Biochemist: The target is the hydrogenase maturation factor HypA from Youngiibacter: MHELPLTHRIFAQAMKAAEENGAVRIDAVYLKVGEMRDFIEEITQKYWDHISKGTIAEGAKVRFIRVPAAAGCSSCGEIFNFDWRSKAVTICPKCGSTDAALYSGSELEVVRIAIV

The starting minibinder is: NPVRVIEREPDGRTREFILLDPLSAEFLARLARGSRATVEEDASGRVTIEVHLPNGRTYVIEADRATAERLLRELRVRGIEVRRLQ

A model of the two together, with the target as the first chain:
């Protein structure tokens, strides 16, 4: 069910942007979704189809742009992909430091809306 | 602030979209070195930026003055020649 709150949020965001920019219809909404986010595109699309009935967004495609999970080393600045499911300590492949911060993979934002 | 963009292909086909972040690296990467831009501001303060790419593609970007100024600064940093109409 957690796709339902997401779908309401992205629908509201898309409608606001379309209205403010004089759009007649929304054809697609592009959502950047980090690899660490447990959201399913097909489920989100089904909720969108329901919520959008009777609006300029009815029938629009919801498209996910997946972003890999990556960390940034605090010691040397190296950006590297990591296994976010693992309980093992994340180790920088360049310098061996265990001091890394999340760089990408938790994104959840609308980036682009195709309109008419 | 979001901006309205028309993407025109050399064959005349167009697509229209709203970018929620026109300063994103993703969008700015589409604007090739060697592009040329024109800028026109209407009486209401609405700014239209046309970017003509070397491959014949054109982006027409409509934005408020503040957003347009930030975008124009980024285009100039990327070496895109900007010419104001009128």
């Amino acid at each position: 069910m957690h796709e339902l709150p997401l779908t309401h949020r992205i629908f509201a965001q898309a409608m606001k942007a379309a209205e403010e920019n004089g759009a007649v219809r929304i054809d697609a909404v592009y959502l950047k979704v980090g690899e660490m986010r447990d959201f399913i595109e097909e489920i989100t699309q089904k909720y969108w189809d329901h919520i959008s009935k009777g609006t300029i967004a009815e029938g629009a495609k919801v498209r996910f742009i997946r972003v890999p999970a990556a960390a940034g080393c605090s010691s040397c600045g190296e950006i590297f992909n990591f296994d976010w499911r693992s309980k093992a300590v994340t180790i920088c492949p360049k310098c061996g430091s265990t001091d890394a911060a999340l760089y990408s993979g938790s994104e959840l934002e609308v980036v682009r809306i195709a309109i008419v | 602030n979001p901006v309205r963009v028309i993407e025109r292909e050399p064959d005349g086909r167009t697509r229209e979209f709203i970018l929620l972040d026109p300063l994103s690296a993703e969008f700015l990467a589409r604007l090739a070195r060697g592009s040329r831009a024109t800028v026109e501001e209407d009486a209401s303060g609405r700014v239209t930026i046309e970017v003509h790419l070397p491959n014949g593609r054109t982006y027409v970007i409509e934005a408020d003055r503040a957003t347009a100024e930030r975008l124009l600064r980024e285009l100039r940093v990327r070496g895109i020649e900007v010419r104001r109409l009128q």

Structural biologist: Every structure and outcome here is a model's prediction, untested by experiment.

Biochemist: Binder Val3 grazes target Asn21, while binder Arg4 hydrogen-bonds to the target backbone at Asn21 and Gly22 and rests against Ile115. Would V3T with R4M bind better or worse than the starting template?

Structural biologist: Far worse, in the prediction, with no reliable bound arrangement. Methionine cannot make arginine's side-chain hydrogen bonds, but either change could be responsible.

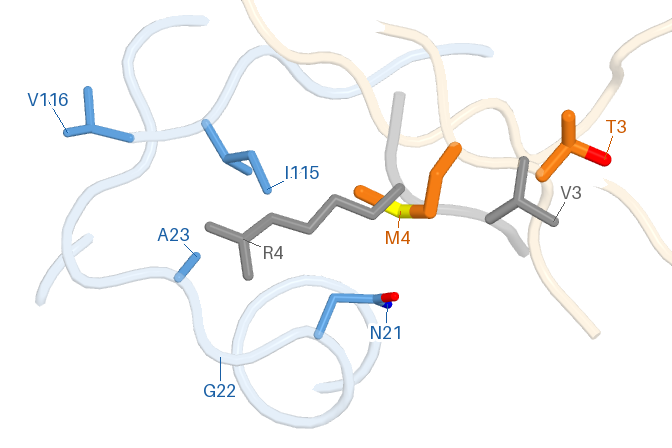
V3T and R4M near target Asn21, Gly22 and Ile115, with old side chains gray, new ones orange and target residues blue. The close-ups each come from a single predicted structure, whose polar contacts are dashed; the description keeps to bonds found in a majority of the models.

Biochemist: Binder Pro2 brushes target Asn21, and binder Phe17 lies against target Arg112. Does P2F with F17Y bind more tightly or more loosely?

Structural biologist: More loosely, the model says. Phe2 reaches target Ala17 and Tyr17 stays on Arg112, while binder Ile18 loses target Ala18. That doesn't single out a cause.

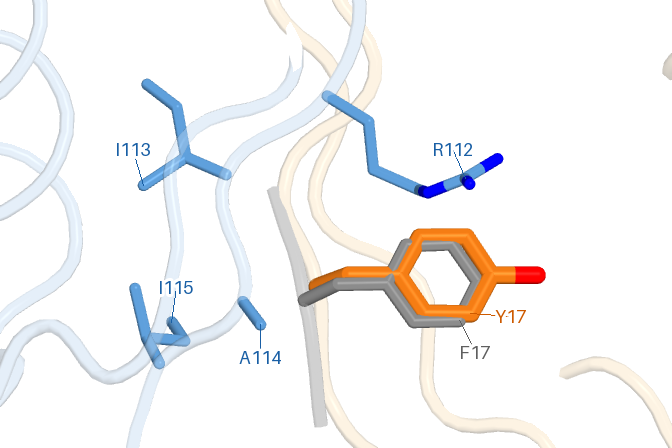
F17Y beside target Arg112, Ile113 and Ala114.

Biochemist: Binder Glu16 touches target Ile115, and their backbones hydrogen-bond. What does E16D do?

Structural biologist: It strengthens predicted binding, so Asp16 enters the template. The shorter acid keeps both interactions, and binder Arg4 now leans on target Asn21. The contacts offer little further explanation.

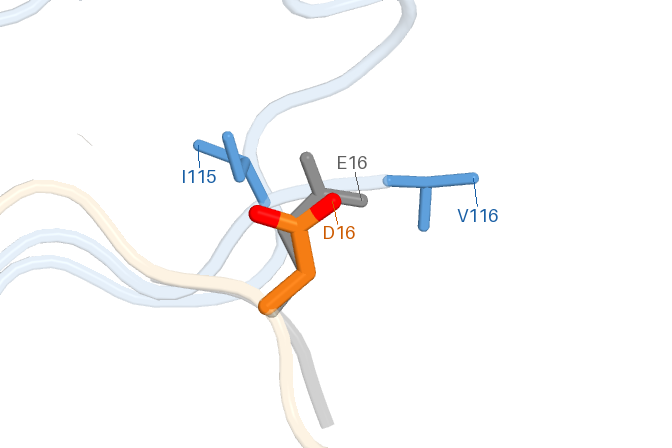
E16D beside target Ile115 and Val116.

Biochemist: Binder Ile18 nestles among target Ala17, Ala18, Asn21 and Ile115, with a backbone hydrogen bond to Ile113. Would I18E be an upgrade?

Structural biologist: No, a large predicted downgrade, with no convincing complex. Burying a charge in this mostly nonpolar patch between the target's helix and strand is probably costly.

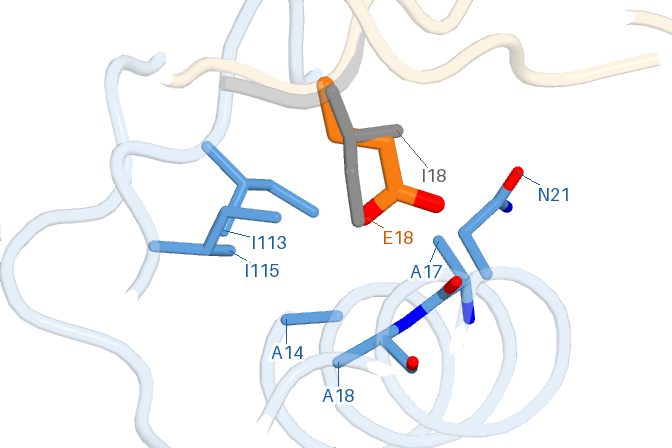
I18E, laid onto the template's pose, among target Ala17, Ala18, Asn21 and Ile115.

Biochemist: What's the likely effect of I18L in that same patch?

Structural biologist: Likely a loss in computed binding. Leu18 keeps the backbone bond but loses target Ala18, and binder Arg4 and Leu20 each give up contacts. Leucine is similarly greasy but branches farther out, so shape seems to matter.

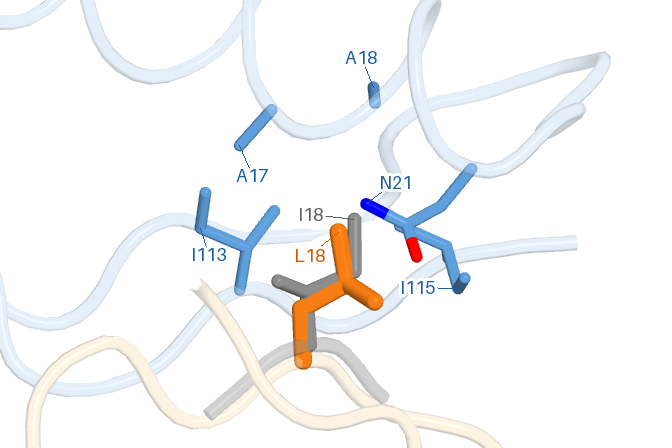
I18L among target Ala17, Ala18, Asn21 and Ile115.

Biochemist: Binder Asp16 pairs with target Ile115, Phe17 meets target Arg112, Leu19 skims target Val111, and Ile80 has no lasting contact. Are D16V, F17Y, L19Y and I80V together a gain or a loss?

Structural biologist: A predicted gain, and all four join the template. Val16 keeps the pairing, Tyr17 spreads across target Arg112, Ile113 and Ala114, Tyr19 also meets Arg112, and Val80 stays uninvolved. Aromatic rings sit well against arginine, which may help, but no single change can take the credit, and F17Y also appears in an earlier loss.

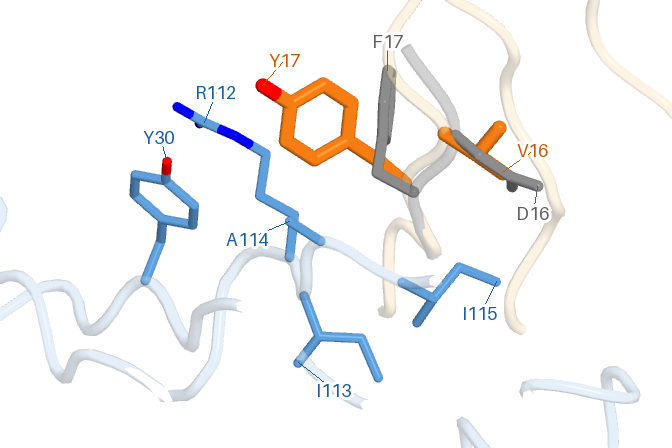
F17Y and D16V along target Arg112, Ile113, Ala114 and Ile115.

Biochemist: Next along that strand, binder Leu20 touches target Ala17, Val110 and Val111, and bonds to Val111's backbone. Would L20A, together with V16L, Y17L and Y19D at the positions just described, bind better or worse?

Structural biologist: Far worse, as modelled. The binder's strand slips by two residues: Leu16 takes over Ile18's bond to target Ile113, and Thr14 pairs with target Ile115. Leu17 still meets target Arg112, but Ala20 loses steady contact and Asp19 lands near the like-charged target Glu109. Removing large side chains may leave too little to hold the original alignment.

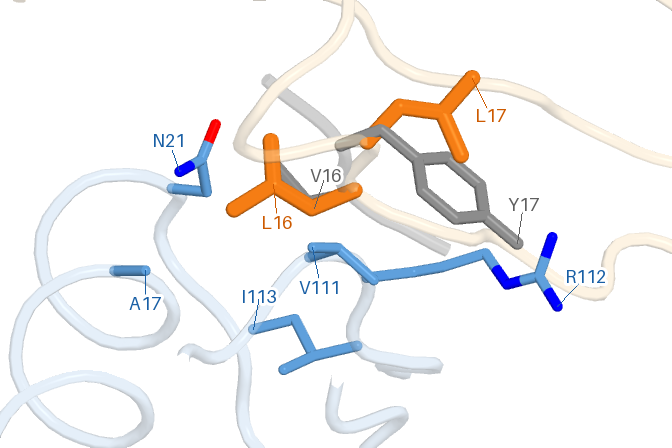
V16L and Y17L near target Asn21, Arg112 and Ile113, with the template laid onto the variant's pose.

Biochemist: Binder Tyr17 and Tyr19 share target Arg112, Ile18 occupies the nonpolar patch, and Ser24 has no steady partner. Do Y17L, I18L, Y19D and S24N tighten or loosen binding?

Structural biologist: They are predicted to loosen it greatly. Yet Asp19 forms a salt bridge with target Arg112, and binder Asp21 forms one with target Lys32. Leu17 loses target Ile113, Leu18 loses target Ile115, and Asn24 hardly engages. The charge pairs apparently cannot make up for altered packing.

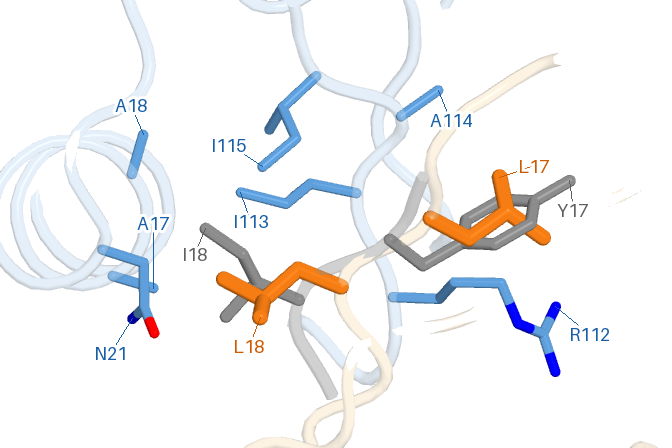
I18L and Y17L near target Asn21, Arg112, Ile113 and Ile115.

Biochemist: What does S24E alone do at that unengaged loop position?

Structural biologist: Nothing notable; predicted binding holds steady and the template keeps serine. Glu24 makes a salt bridge with target Lys32, perhaps worth little because water competes for both charges.

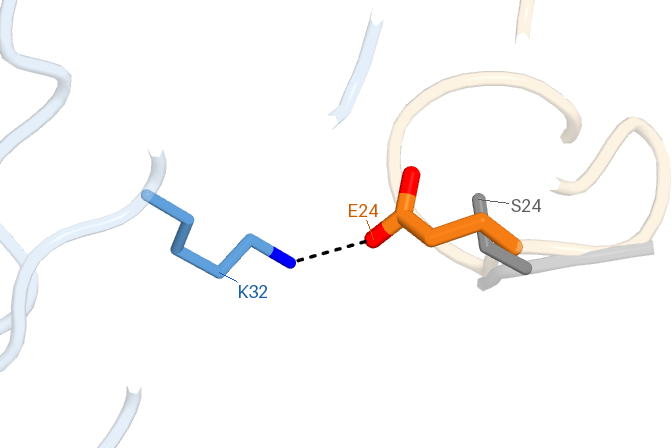
S24E beside target Lys32.

Biochemist: Binder Val16 lies against target Ile115, backbone bonded to backbone. Would V16W be an upgrade?

Structural biologist: More of a wash in the model, so valine stays. Trp16 preserves both interactions, and binder Arg4 regains target Asn21. There seems to be room for bulk, but little reward.

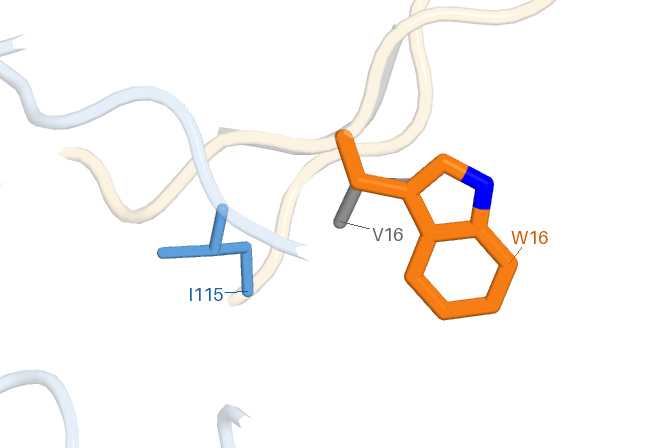
V16W beside target Ile115.

Biochemist: And the likely effect of V16I, against the same target residue?

Structural biologist: No real difference is expected, and the template stands. Ile16 makes the same contacts, which suggests that extra hydrophobic surface adds little here.

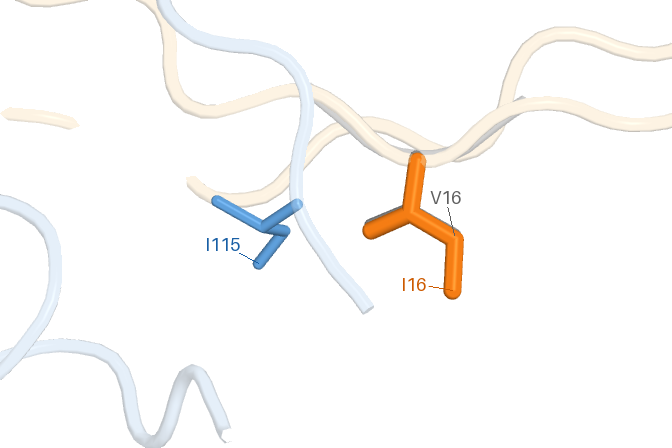
V16I beside target Ile115.

Biochemist: Binder Ile18 now contacts target Ala17, Asn21, Ile113 and Ile115. Is I18T a gain or a loss?

Structural biologist: A heavy predicted loss, with no dependable placement on the target. Threonine branches like isoleucine but is smaller and polar, so branching alone appears insufficient.

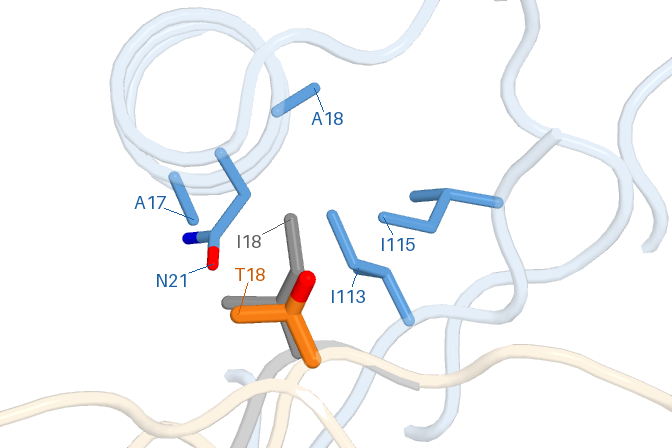
I18T among target Ala17, Asn21, Ile113 and Ile115.

Biochemist: Binder Arg4 only brushes target Asn21 and Ile115, while binder Tyr17 covers target Arg112 through Ala114. Would R4W with Y17Q be better or worse?

Structural biologist: Far worse by prediction, and no clear binding mode emerges. Losing the ring at 17 could strip away packing, or tryptophan could crowd position 4; the effects can't be separated.

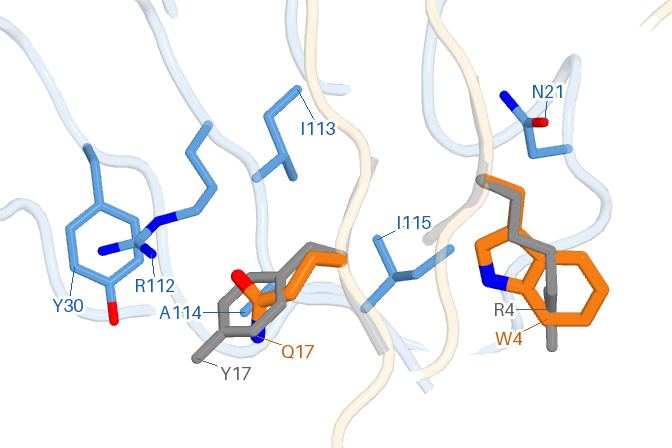
Y17Q and R4W near target Asn21, Arg112, Ala114 and Ile115.

Biochemist: Binder Val16 still pairs with target Ile115, and Ser24 is still free. Does V16R with S24E bind more tightly or more loosely?

Structural biologist: More tightly, the model predicts, and both enter the template. Arg16 keeps the Ile115 interactions, Glu24 bridges to target Lys32, binder Arg4 settles on target Asn21, and binder Leu20 trades target Ala17 for Arg112. Since S24E alone is neutral, arginine probably contributes, by itself or with Glu24, though its own contacts don't show how.

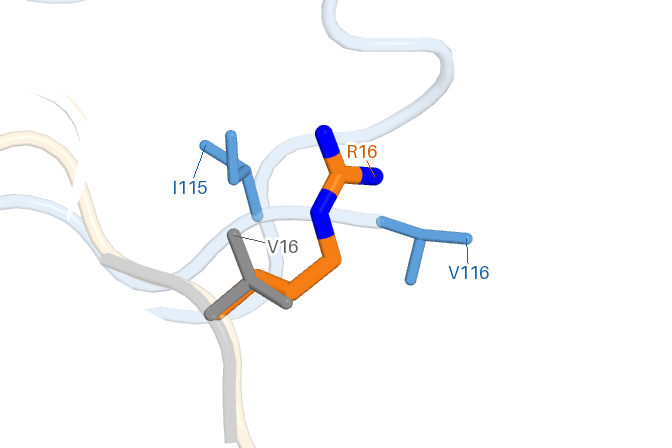
V16R beside target Ile115 and Val116.

Biochemist: Binder Ile18 fills its patch, and Leu20 lies along target Val110, Val111 and Arg112. What do I18A and L20E do?

Structural biologist: They sharply weaken modelled binding. Both backbone bonds survive, but Ala18 no longer reaches target Ala17 or Ile115, and Glu20 loses target Arg112. Strand pairing seems to need hydrophobic side chains supporting it.

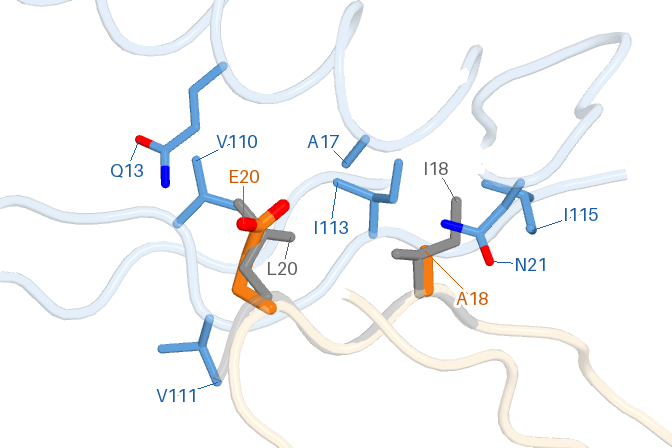
I18A and L20E near target Ala17, Val110, Val111 and Ile115.

Biochemist: Suppose I18M replaces the isoleucine between target Ala17 and Ile115. Is that an upgrade?

Structural biologist: No, a steep computed downgrade, leaving no trustworthy complex. Methionine is nonpolar, but its flexible, unbranched chain presumably fits less snugly.

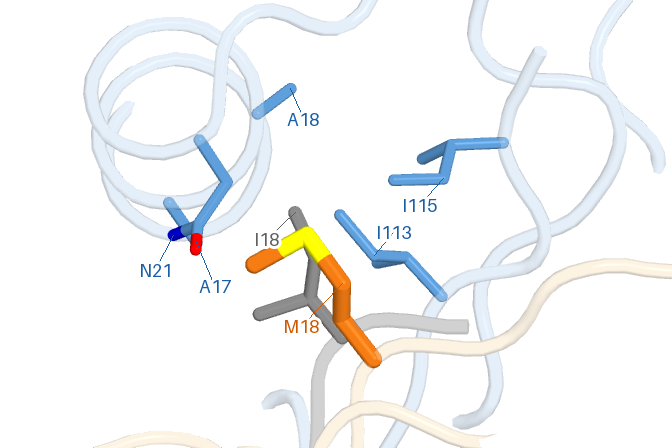
I18M among target Ala17, Asn21, Ile113 and Ile115.

Biochemist: Binder Ile18, Tyr19 and Leu20 line the target's strand, while Glu26, on a binder helix, grazes target Ile65. Are I18T, Y19Q, L20Y and E26D a gain or a loss?

Structural biologist: A large loss in the prediction, which cannot place the binder with any certainty. I18T alone does that to the previous template, so it may suffice here, and the other changes are hard to judge.

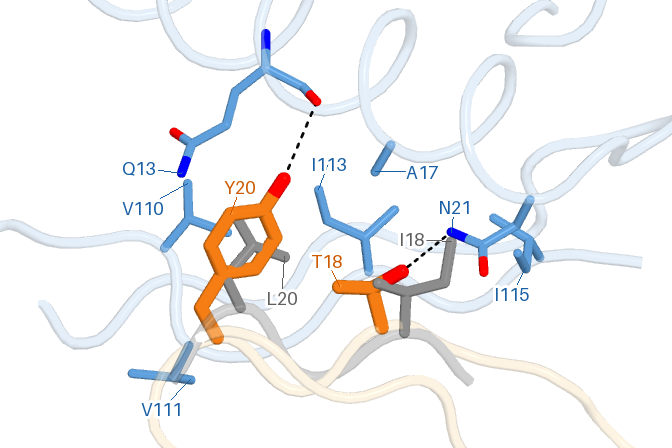
I18T and L20Y near target Ala17, Val110, Val111 and Ile113.

Biochemist: Binder Arg4 touches target Asn21, Ile18 holds the patch, Glu24 pairs with target Lys32, and Glu26 skims target Ile65. Would R4Y, I18W, E24Q and E26W bind better or worse?

Structural biologist: Far worse, as computed, with no credible docking. Tryptophan is plausibly too large at 18, and glutamine cannot keep the salt bridge, but no change is isolated.

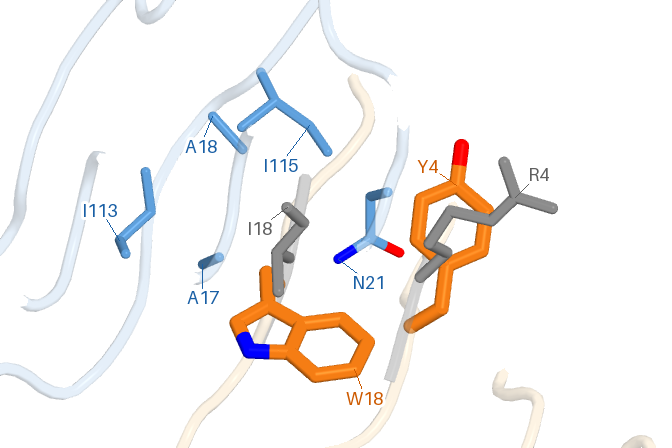
I18W and R4Y near target Ala17, Ala18, Asn21 and Ile115.

Biochemist: Which design comes out best overall?

Structural biologist: The one carrying E16R, F17Y, L19Y, S24E and I80V, predicted to bind far better than the start: NPVRVIEREPDGRTRRYIYLDPLEAEFLARLARGSRATVEEDASGRVTIEVHLPNGRTYVIEADRATAERLLRELRVRGVEVRRLQ

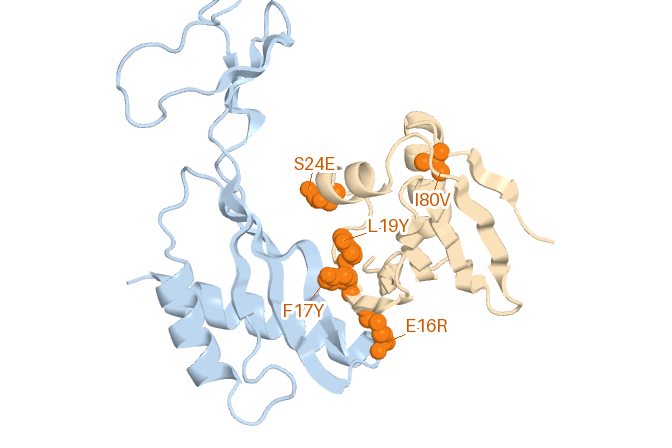
The whole final complex, target pale blue and binder pale orange, with side chains that differ from the start as orange spheres.

Biochemist: So what does this target want from a binder?

Structural biologist: The predictions favor a strand whose backbone at binder positions 16, 18 and 20 hydrogen-bonds to target Ile115, Ile113 and Val111. Position 18 is the most clearly demanding: isoleucine suits the patch between helix and strand, and even leucine or methionine falls short. The best design also has Leu20 against target Val110 and Val111, and tyrosines at 17 and 19 on target Arg112, though the evidence for those comes from combined changes.

Binder position 16 tolerates varied side chains, with arginine favored alongside Glu24, whose salt bridge to target Lys32 does little alone. Binder Arg4 seems worth keeping, since every variant replacing it fares badly, albeit always with other changes. The predictions argue against shrinking or adding polarity at 18 and 20, and against trading the aromatic rings' packing for salt bridges.